Mutating an antibody Fv against a DUF2255 family protein

The target is a DUF2255 family protein: MEIETVSRDGVVHRTIIWIVADDRDAHVRSVRGARGRWYRELRDRPEGALILAGNRVPVRGVAASDAASIELVSDLLRAKYGHRSAASTESMLTPETLPTTLRLEPA

The starting antibody Fv, numbered sequentially along each of VH and VL, is: VH: EVQLVQSGAEVKKPGASVKVSCKASGYNILKYFMYWVRQAPGQGLEWIGEIYPILNETNFNEKFKSRATLTVDTSTSTAYLELSSLRSEDTAVYYCARGVFLNYWGQGTLVTVSS VL: DIQMTQSPSSLSASVGDRVTITCKASQNINDDLAWFQQKPGKAPKGLIYSASTLQSGVPSRFSGSGSGTDFTLTISSLQPEDFATYYCQQYYSDALTFGQGTKVEIK

This is the structural model for those sequences.
């Protein structure tokens, strides 16, 4: 799945991301922590999009870096991806990545 | 207790290479960014580059990109900076620092480049 | 690259003085700014990150403020151990950059 973000100069970027959801919201986390380009761009301009099977779904990124949200998203990441890729899942659970937890809301 | 202990001072001739080590203890070196910063005598701080060991990814100041190599040996918990094609203006104290906020610093390694 | 300009380059002050140091970024860096203290012959020591958050163990006489392009480090009552060089540093962009430093000297 890709997230679409826009730079300050108006350049559109699409980045492959991991996405998790509960009954209410979708969530994302930057595997590169605060250094991730899509994360920085979405912080600057919260209006982005998900690319789902070639379809563009507008979203708004909202900070979800409180302790409860971080733990929820960590649990969802373990549940969805932990069986298939333990190493890649661990890379999403580092102290560098946790503060980059975002909720994606419909735009 | 987080500690970063760097290798000792080096004296090099122009055109040589240097490899500075930074041994980490008190945390898992895999899970944090490691930054390299230098300071020429009487000058300010200059970022060289960073490595994120869990992804094995690097990012460099363009000034150093062609001459710098960053590696990590997780079995020894040691990060390395290698700088090649040394010039006199590379004379500096070289520091390693951990994490996106550069919270922990090594003691520094003086590299002197002279003919 | 984002240029970081500190003012003043140096200052002389007495114990007990209120000291302010400014840092200006050449473009908006949100609050992705850190302050460091460095004494002669020593490695830098982190004081503040995220513009205003004190590092663990840093005395409360240090404070940071600002967002966007203009940032300030304040020492409310200068102590003998505070005579040092101070650097600001942005971590917003891919290329990390430091200010040129501000030397705080004893009057």
């Amino acid at each position: 799945m890709e997230i679409e973000t826009v730079s300050r100069d108006g350049v559109v970027h699409r980045t492959i991301i991991w996405i998790v959801a509960d009954d209410r919201d979708a969530h994302v986390r930057s595997v590169r922590g605060a250094r991730g380009r899509w994360y920085r761009e979405l912080r600057d301009r919260p209006e982005g999009a998900l690319i789902l099977a070639g379809n563009r779904v507008p979203v708004r990124g909202v900070a979800a870096s409180d302790a409860a949200s971080i733990e929820l998203v960590s649990d969802l990441l373990r549940a969805k991806y932990g069986h298939r890729s333990a190493a890649s899942t661990e890379s999403m659970l580092t102290p560098e990545t946790l503060p980059t937890t975002l909720r994606l809301e419909p735009a | 207790e987080v500690q970063l202990v760097q290798s000792g001072a080096e004296v090099k001739k122009p055109g040589a290479s240097v490899k500075v080590s930074c041994k980490a203890s008190g945390y898992n070196i895999l899970k944090y960014f490691m930054y390299w910063v230098r300071q020429a005598p009487g000058q300010g701080l200059e970022w060289i580059g960073e490595i994120y060991p869990i992804l094995n990814e690097t990012n460099f100041n363009e000034k150093f990109k062609s001459r710098a190599t960053l590696t990590v040996d997780t079995s020894t918990s040691t990060a390395y900076l290698e700088l090649s094609s040394l010039r006199s203006e590379d004379t500096a104290v070289y520091y390693c620092a951990r994490g996106v906020f550069l919270n922990y610093w090594g003691q520094g390694t003086l590299v002197t480049v002279s003919s | 690259d984002i240029q970081m300009t500190q003012s003043p380059s140096s200052l002389s002050a007495s114990v007990g003085d209120r000291v302010t140091i400014t840092c200006k970024a050449s473009q908006n860096i949100n609050d992705d700014l850190a302050w460091f203290q460095q004494k002669p012959g020593k490695a830098p020591k982190g004081l503040i990150y995220s513009a205003s958050t004190l590092q663990s163990g840093v005395p409360s006489r240090f404070s940071g403020s600002g967002s966007g392009t203009d940032f300030t480090l304040t020492i409310s009552s200068l102590q003998p151990e505070d005579f040092a060089t101070y650097y600001c540093q942005q971590y917003y962009s891919d290329a990390l950059t430091f200010g040129q430093g501000t030397k705080v000297e004893i009057k």

All structures and outcomes described here are computed by a structural model, so they are plausible predictions that have not been checked by measurement.

The first mutant changes F to P at VH position 33. The phenylalanine lies against target R32, R35 and E96 and has a backbone hydrogen bond to E96. This mutant is predicted to bind much more tightly and becomes the parent sequence, on which further mutations are made. Proline only grazes E96, but its neighbors shift. VH Y32 trades target P95 for T94, VH I54 gains target A87 and S88, and VH Y52 lets go of target T94 and E96. Removing the bulky ring may let the VH loops settle into a better fit.

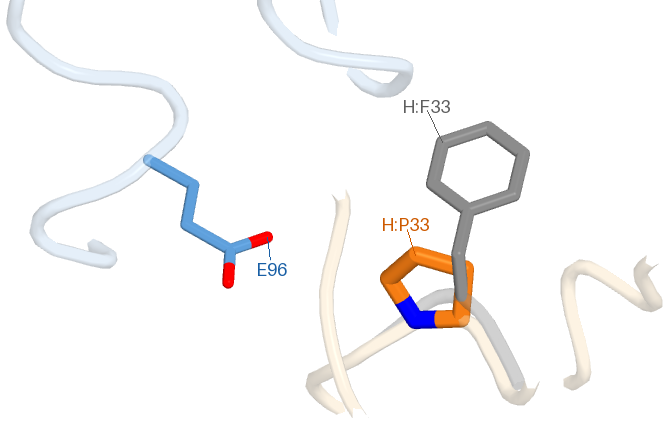
F to P at VH 33 near target E96, with the old binder laid onto the new pose; in close-ups, old side chains are gray, new ones orange and target residues blue. These views use one predicted model apiece and draw its polar contacts as dashes; a bond that most other predictions lack is treated as absent in the text.

Next comes Y to G at VH position 52, where the tyrosine now rests on target R32. Predicted binding is much weaker, and the parent sequence stays. The model cannot place this mutant reliably. Aromatic rings stack well against arginine, so losing that surface is a likely cause, and glycine may also loosen the loop.

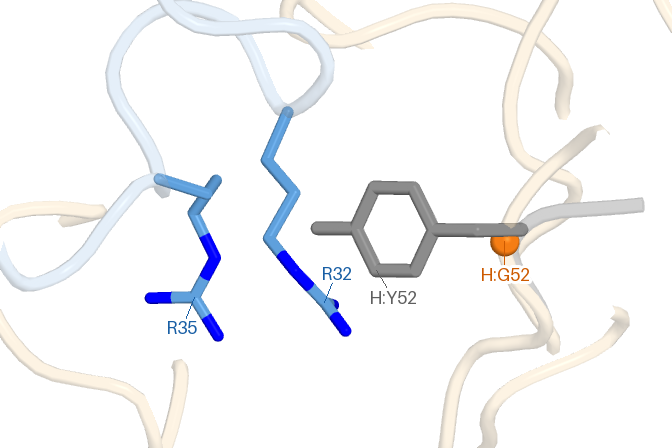
Y to G at VH 52, laid onto the parent's pose, with target R32 and R35.

Another mutant combines Y to W at VH position 52, I to N at VH 54, G to Y at VH 99 and Y to L at VL 91. In the parent sequence, VH Y52 touches target R32, VH I54 covers target A87, S88 and S91, VH G99 grazes target E96, and VL Y91 has a backbone hydrogen bond to target R35. The combination is predicted to bind far more weakly and is dropped. VH W52 reaches both R32 and R35, VH N54 hydrogen-bonds to S91, VH Y99 finds no stable partner, and VL L91 hardly meets R35. The unchanged VH V100 loses its R35 contact and its bond to E96, perhaps because a large residue replacing the adjacent glycine distorts the loop.

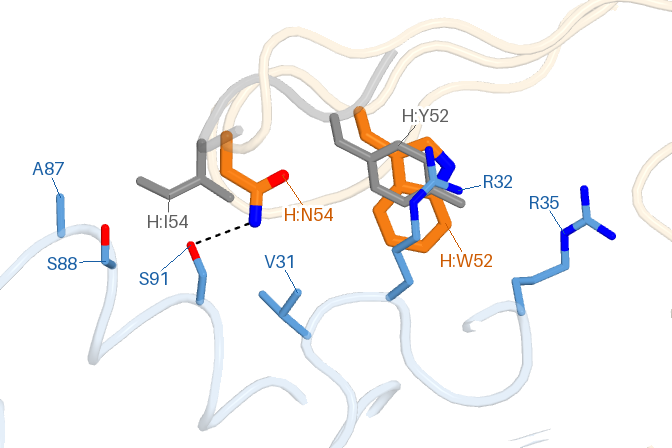
I to N at VH 54 and Y to W at VH 52, with target R32, R35, A87, S88 and S91.

Y to F at VH position 32 is paired with E to R at VH 57. The tyrosine sits against target T94 and E96, and the glutamate forms a salt bridge with target R32. The pair is predicted to bind much more weakly than the parent sequence. No dependable structure emerges, but an arginine facing R32 would plausibly turn attraction into repulsion. The cost of removing the tyrosine's hydroxyl cannot be separated out.

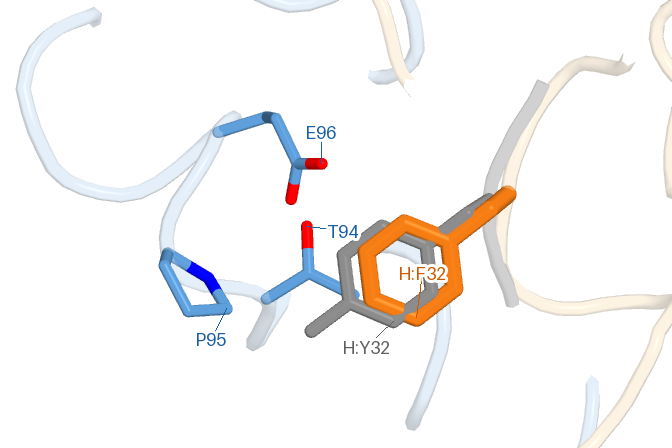
Y to F at VH 32, with target T94, P95 and E96.

The next mutations are Y to F at VH position 52, V to A at VH 100, F to Y at VH 101 and Y to L at VL 91. VH Y52 contacts target R32, VH V100 contacts target R35, and VH F101 contacts target E96. Backbone hydrogen bonds link VH V100 to E96 and VL Y91 to R35. Weaker binding is predicted, so none is kept. VH F52 still meets R32 and the backbone bonds survive, but VH A100 no longer reaches R35 and VH Y101 has no lasting contact. Thinner packing around R35 and E96 may explain the decline.

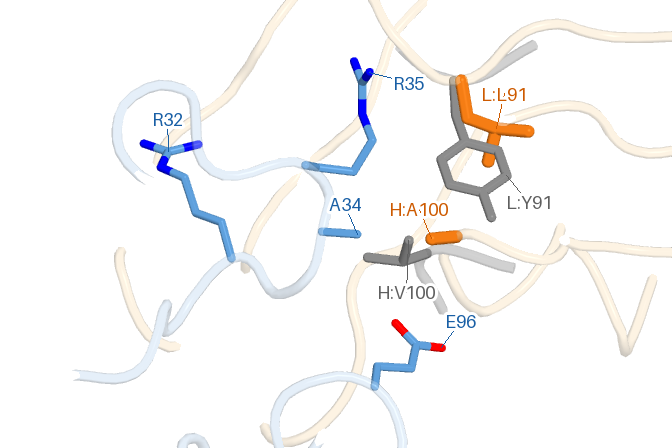
V to A at VH 100 and Y to L at VL 91, with target R32, A34, R35 and E96.

Y to W at VH position 35 replaces a residue that only brushes target R35. The mutant is predicted to bind far more weakly and is set aside. Tryptophan makes no consistent target contact. VH L102 gains target P95, while VH L55 loses target R32 and VH V100 loses target R35. The larger ring probably displaces the surrounding loops, which suggests that a residue can matter while scarcely touching the target.

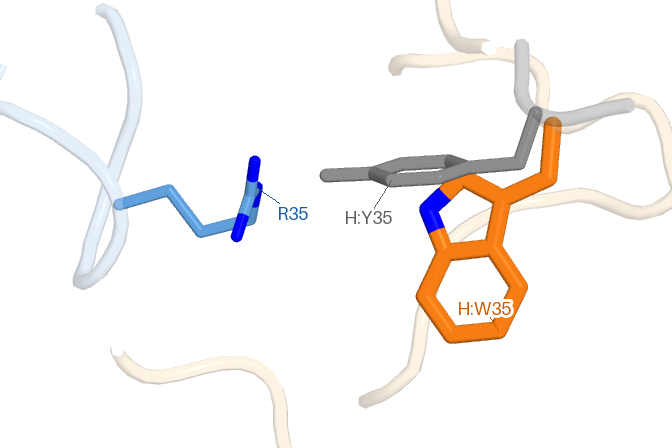
Y to W at VH 35, with target R35.

The following mutant carries E to R at VH position 57, F to W at VH 101, S to F at VL 93 and D to Y at VL 94. VH E57 pairs with target R32, and VH F101 touches target E96. Both VL residues have backbone hydrogen bonds to target R35, and VL D94 also forms a salt bridge with target R40. The prediction is for much weaker binding than the parent sequence. The new contacts are uncertain, though removing acids that face target arginines is a likely contributor.

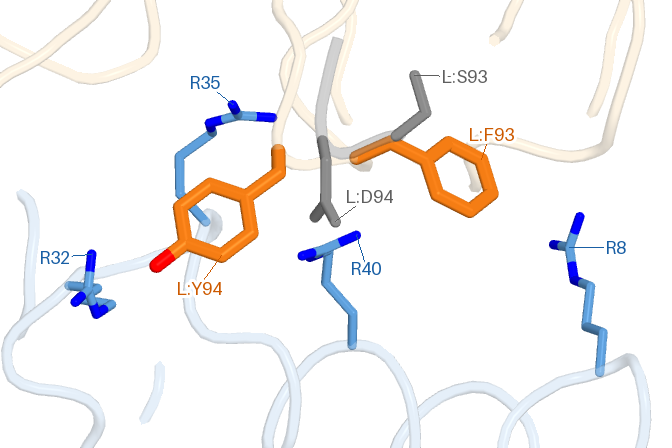
D to Y at VL 94 and S to F at VL 93, laid onto the parent's pose, with target R8, R32, R35 and R40.

Y to Q at VL position 92 comes with D to W at VL 94. The tyrosine leans on and hydrogen-bonds to target R8 and D44, with a backbone bond to target R40, while the aspartate holds target R35 and R40. This mutant is predicted to bind much more weakly, leaving the parent sequence in place. The model settles on no clear arrangement. Giving up a broad ring and a negative charge together probably leaves this loop poorly matched to the arginines.

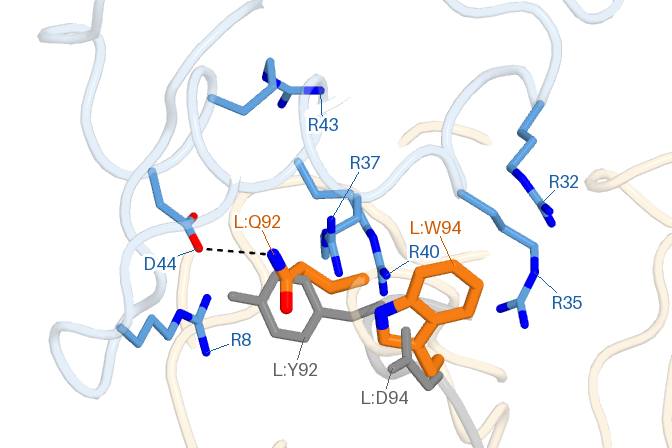
Y to Q at VL 92 and D to W at VL 94, with target R8, R35, R37, R40 and D44.

Within VH, one mutant makes Y to F at position 32, Y to H at 35, Y to I at 52 and V to A at 100. On the target, the three tyrosines respectively meet T94 and E96, skim R35, and touch R32. The valine contacts target R35 and has a backbone bond to E96. Binding is predicted to be far weaker, and the set is discarded. Without a trustworthy structure, reduced packing around R32 and R35 is only a possible explanation.

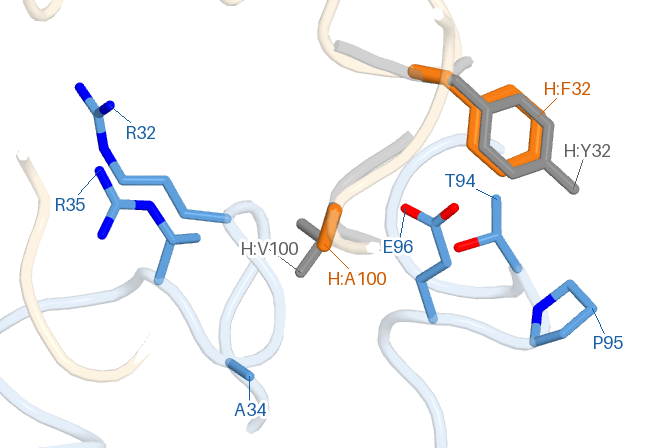
V to A at VH 100 and Y to F at VH 32, laid onto the parent's pose, with target R32, R35, T94 and E96.

Y to F at VH position 52 now appears with Y to W at VL 92. The VH tyrosine touches target R32, and the VL tyrosine engages target R8, R40 and D44. This pair is predicted to bind more tightly, and both mutations enter the parent sequence. VH F52 lies against target R32 and R35. VL W92 gives up the hydrogen bonds to R8 and D44 but spreads across R8, R40 and D44, keeping the backbone bond to R40. VL N30 also loses a hydrogen bond to R8. Wider aromatic contact with arginines seems to outweigh these losses, although neither mutation can take the credit alone.

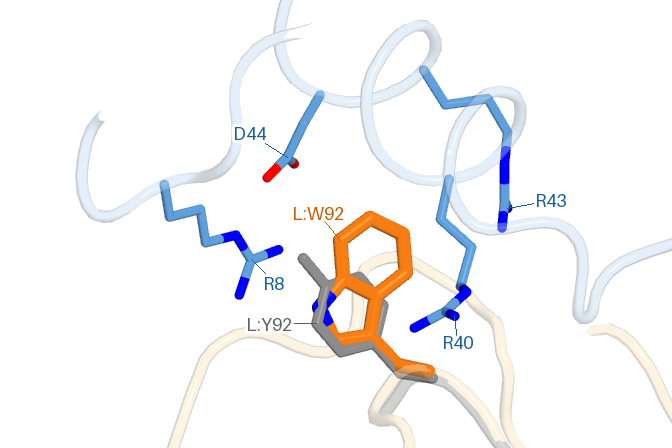
Y to W at VL 92, with target R8, R40, R43 and D44.

Onto this parent sequence go P to M at VH position 33, E to D at VH 57, V to I at VH 100 and S to T at VL 52. The proline grazes target E96, the glutamate pairs with target R32, the valine contacts target R35 and E96, and the serine has no regular partner. The result is predicted to bind much more weakly and is not retained. VH M33 skims R32, VH D57 keeps the salt bridge, VH I100 adds target G33 and A34, and VL T52 stays unengaged. VH F52 trades R35 for target V31, while VH I54 loses target S91 and VH L55 loses V31. Extra bulk at VH 33 or 100 may push the neighboring loop out of position.

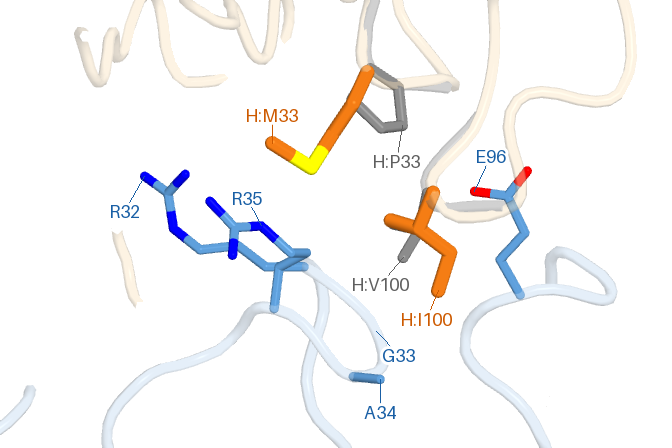
V to I at VH 100 and P to M at VH 33, with target R32, G33, A34, R35 and E96.

Y to K at VL position 91 and S to A at VL 93 alter residues with backbone hydrogen bonds to target R35. The tyrosine also touches target A34. The mutant is predicted to bind more weakly than the parent sequence. The backbone bonds persist, but the A34 contact disappears. That loss, or a positive lysine so near R35, could be responsible.

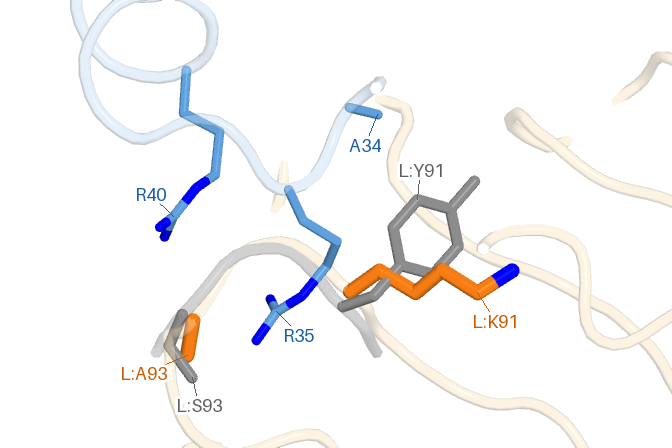
Y to K at VL 91 and S to A at VL 93, with target A34, R35 and R40.

Another set is Y to I at VH position 32, N to Y at VH 103, N to H at VL 30 and W to Q at VL 92. VH Y32 meets target T94 and E96, and VH N103 just reaches E96. VL N30 hydrogen-bonds to target D44, and VL W92 covers target R8, R40 and D44. Much weaker binding is predicted, so the parent sequence stands. The complex is too uncertain to read, but losing an aromatic contact from each chain is a reasonable suspect.

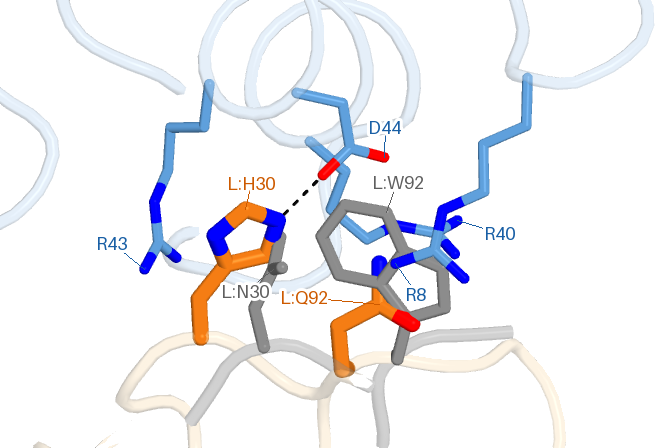
W to Q at VL 92 and N to H at VL 30, with target R8, R40, R43 and D44.

Y to W at VH position 32 is tried with F to L at VH 52. The tyrosine rests on target T94 and E96, and the phenylalanine on target R32 and R35. This mutant is predicted to bind far more weakly and is dropped. VH W32 adds target P95, but VH L52 holds only R32. VH L55 also comes away from target V31 and R32, and VL D31 loses its salt bridge to target R43. Losses in both chains suggest a shift of the whole Fv, which either mutation could cause.

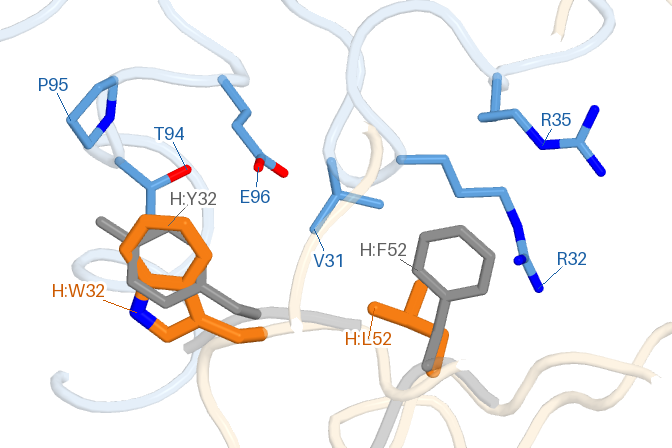
Y to W at VH 32 and F to L at VH 52, with target V31, R32, R35, T94, P95 and E96.

Next are K to L at VH position 31, F to Y at VH 101, L to M at VH 102 and L to I at VL 96. VH K31 lies against target E90 and T94, VH F101 against target E96, and VL L96 against target R35, while VH L102 has no stable contact. The mutant is predicted to bind more tightly and becomes the parent sequence. VH L31 now touches target E90 and S91, and the other three positions keep their previous contact patterns. Leucine may fit that helix surface better than a lysine that had already lost its initial salt bridge to E90, but the contacts do not establish which mutation helps.

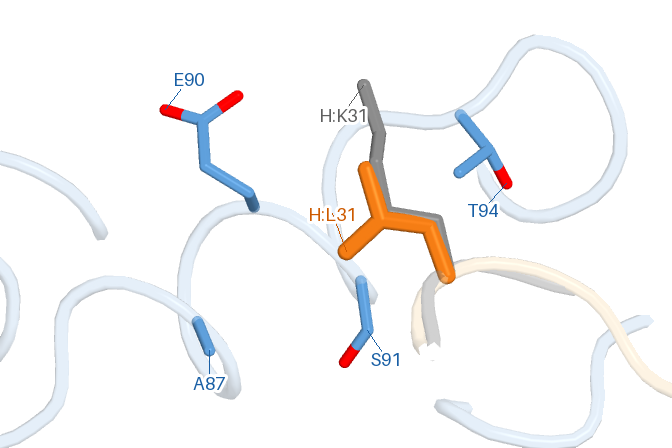
K to L at VH 31, with target A87, E90, S91 and T94.

N to Q at VL position 28 accompanies N to K at VL 30. The former asparagine touches target R8 and has a backbone hydrogen bond to it, and the latter hydrogen-bonds to target D44. Predicted binding is essentially unchanged, and the parent sequence is kept. VL Q28 retains the backbone bond, while VL K30 only brushes target R43 and D44. The original side-chain contacts here may contribute little.

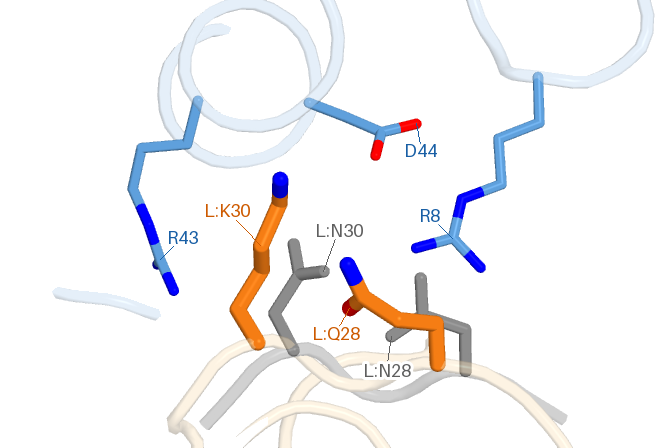
N to K at VL 30 and N to Q at VL 28, with target R8, R43 and D44.

Y to D at VH position 32 is combined with Y to L at VH 35. VH Y32 now spans target T94, P95 and E96, and VH Y35 lightly touches target R35. The pair is predicted to bind much more weakly than the parent sequence. VH D32 puts a negative charge beside E96, VH L35 has no steady partner, and VH V100 loses its packing against E96. Charge repulsion and the missing rings probably both contribute.

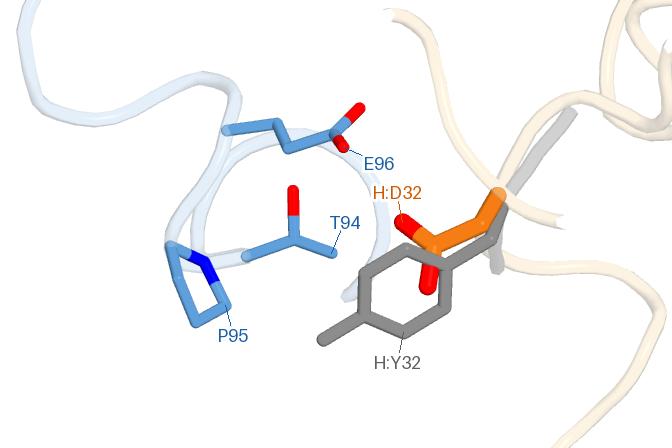
Y to D at VH 32, with target T94, P95 and E96.

I to G at VH position 54 comes with D to E at VL 94. The isoleucine covers target A87, S88 and S91. The aspartate forms salt bridges with target R37 and R40 and has a backbone bond to target R35. This mutant is predicted to bind more weakly and is not carried forward. VH G54 loses touch with the helix, and VL E94 keeps only the backbone bond. Either loss could matter, and the longer glutamate apparently cannot place its charge as aspartate does.

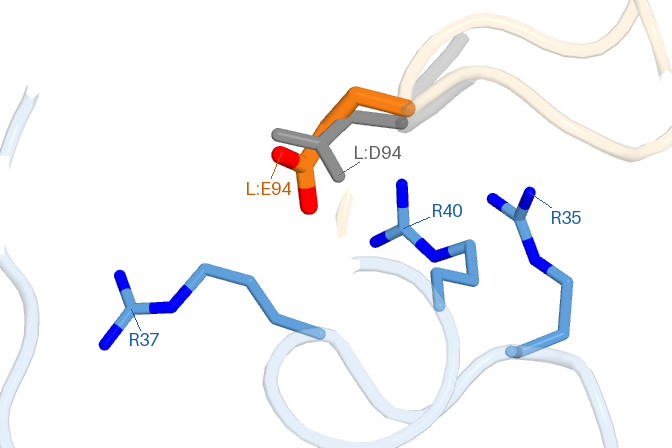
D to E at VL 94, with target R35, R37 and R40.

The best design overall carries K to L at VH 31, F to P at VH 33, Y to F at VH 52, F to Y at VH 101, L to M at VH 102, Y to W at VL 92 and L to I at VL 96. Its interface is modelled with confidence, and it is predicted to bind much more tightly than the starting Fv.

Its sequence is: VH: EVQLVQSGAEVKKPGASVKVSCKASGYNILLYPMYWVRQAPGQGLEWIGEIFPILNETNFNEKFKSRATLTVDTSTSTAYLELSSLRSEDTAVYYCARGVYMNYWGQGTLVTVSS VL: DIQMTQSPSSLSASVGDRVTITCKASQNINDDLAWFQQKPGKAPKGLIYSASTLQSGVPSRFSGSGSGTDFTLTISSLQPEDFATYYCQQYWSDAITFGQGTKVEIK

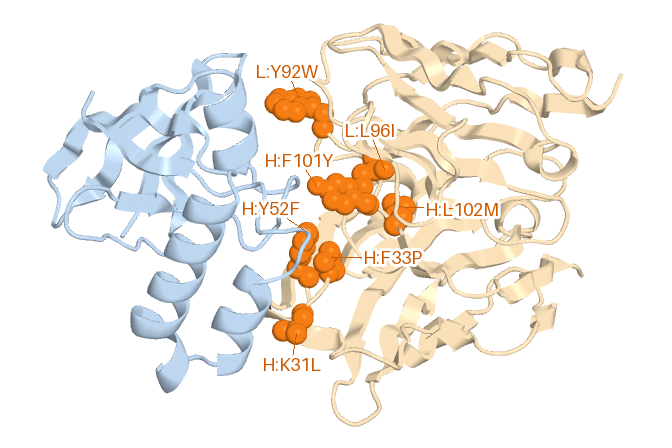
The whole final complex, with the target pale blue, the binder pale orange and side chains that differ from the start as orange spheres.

Against this arginine-rich site, the predictions favor well-placed acids together with aromatic rings. VH E50 pairs with target R35, VH E57 with target R32, VL D31 and D32 with target R43, and VL D94 with target R37 and R40. The favored rings are phenylalanine at VH 52, against R32 and R35, and tryptophan at VL 92, across target R8, R40, R43 and D44. Target R35 is further held by VH V100, VL I96 and backbone bonds with VL Y91, S93 and D94.

Along the target's stretch from A87 to E96, the predictions favor aliphatic side chains at VH 31 and 54 against the helix, with VH Y32, V100 and Y101 against the loop that follows. A compact proline at VH 33 is the one gain traced to a single mutation. The clearest things to avoid are glycine at VH 52 and tryptophan at VH 35. Combined mutants also argue, less directly, against placing like charges beside target R32, R35 or E96, and against replacing VH Y32, VH V100 or VL D94, even with close chemical relatives.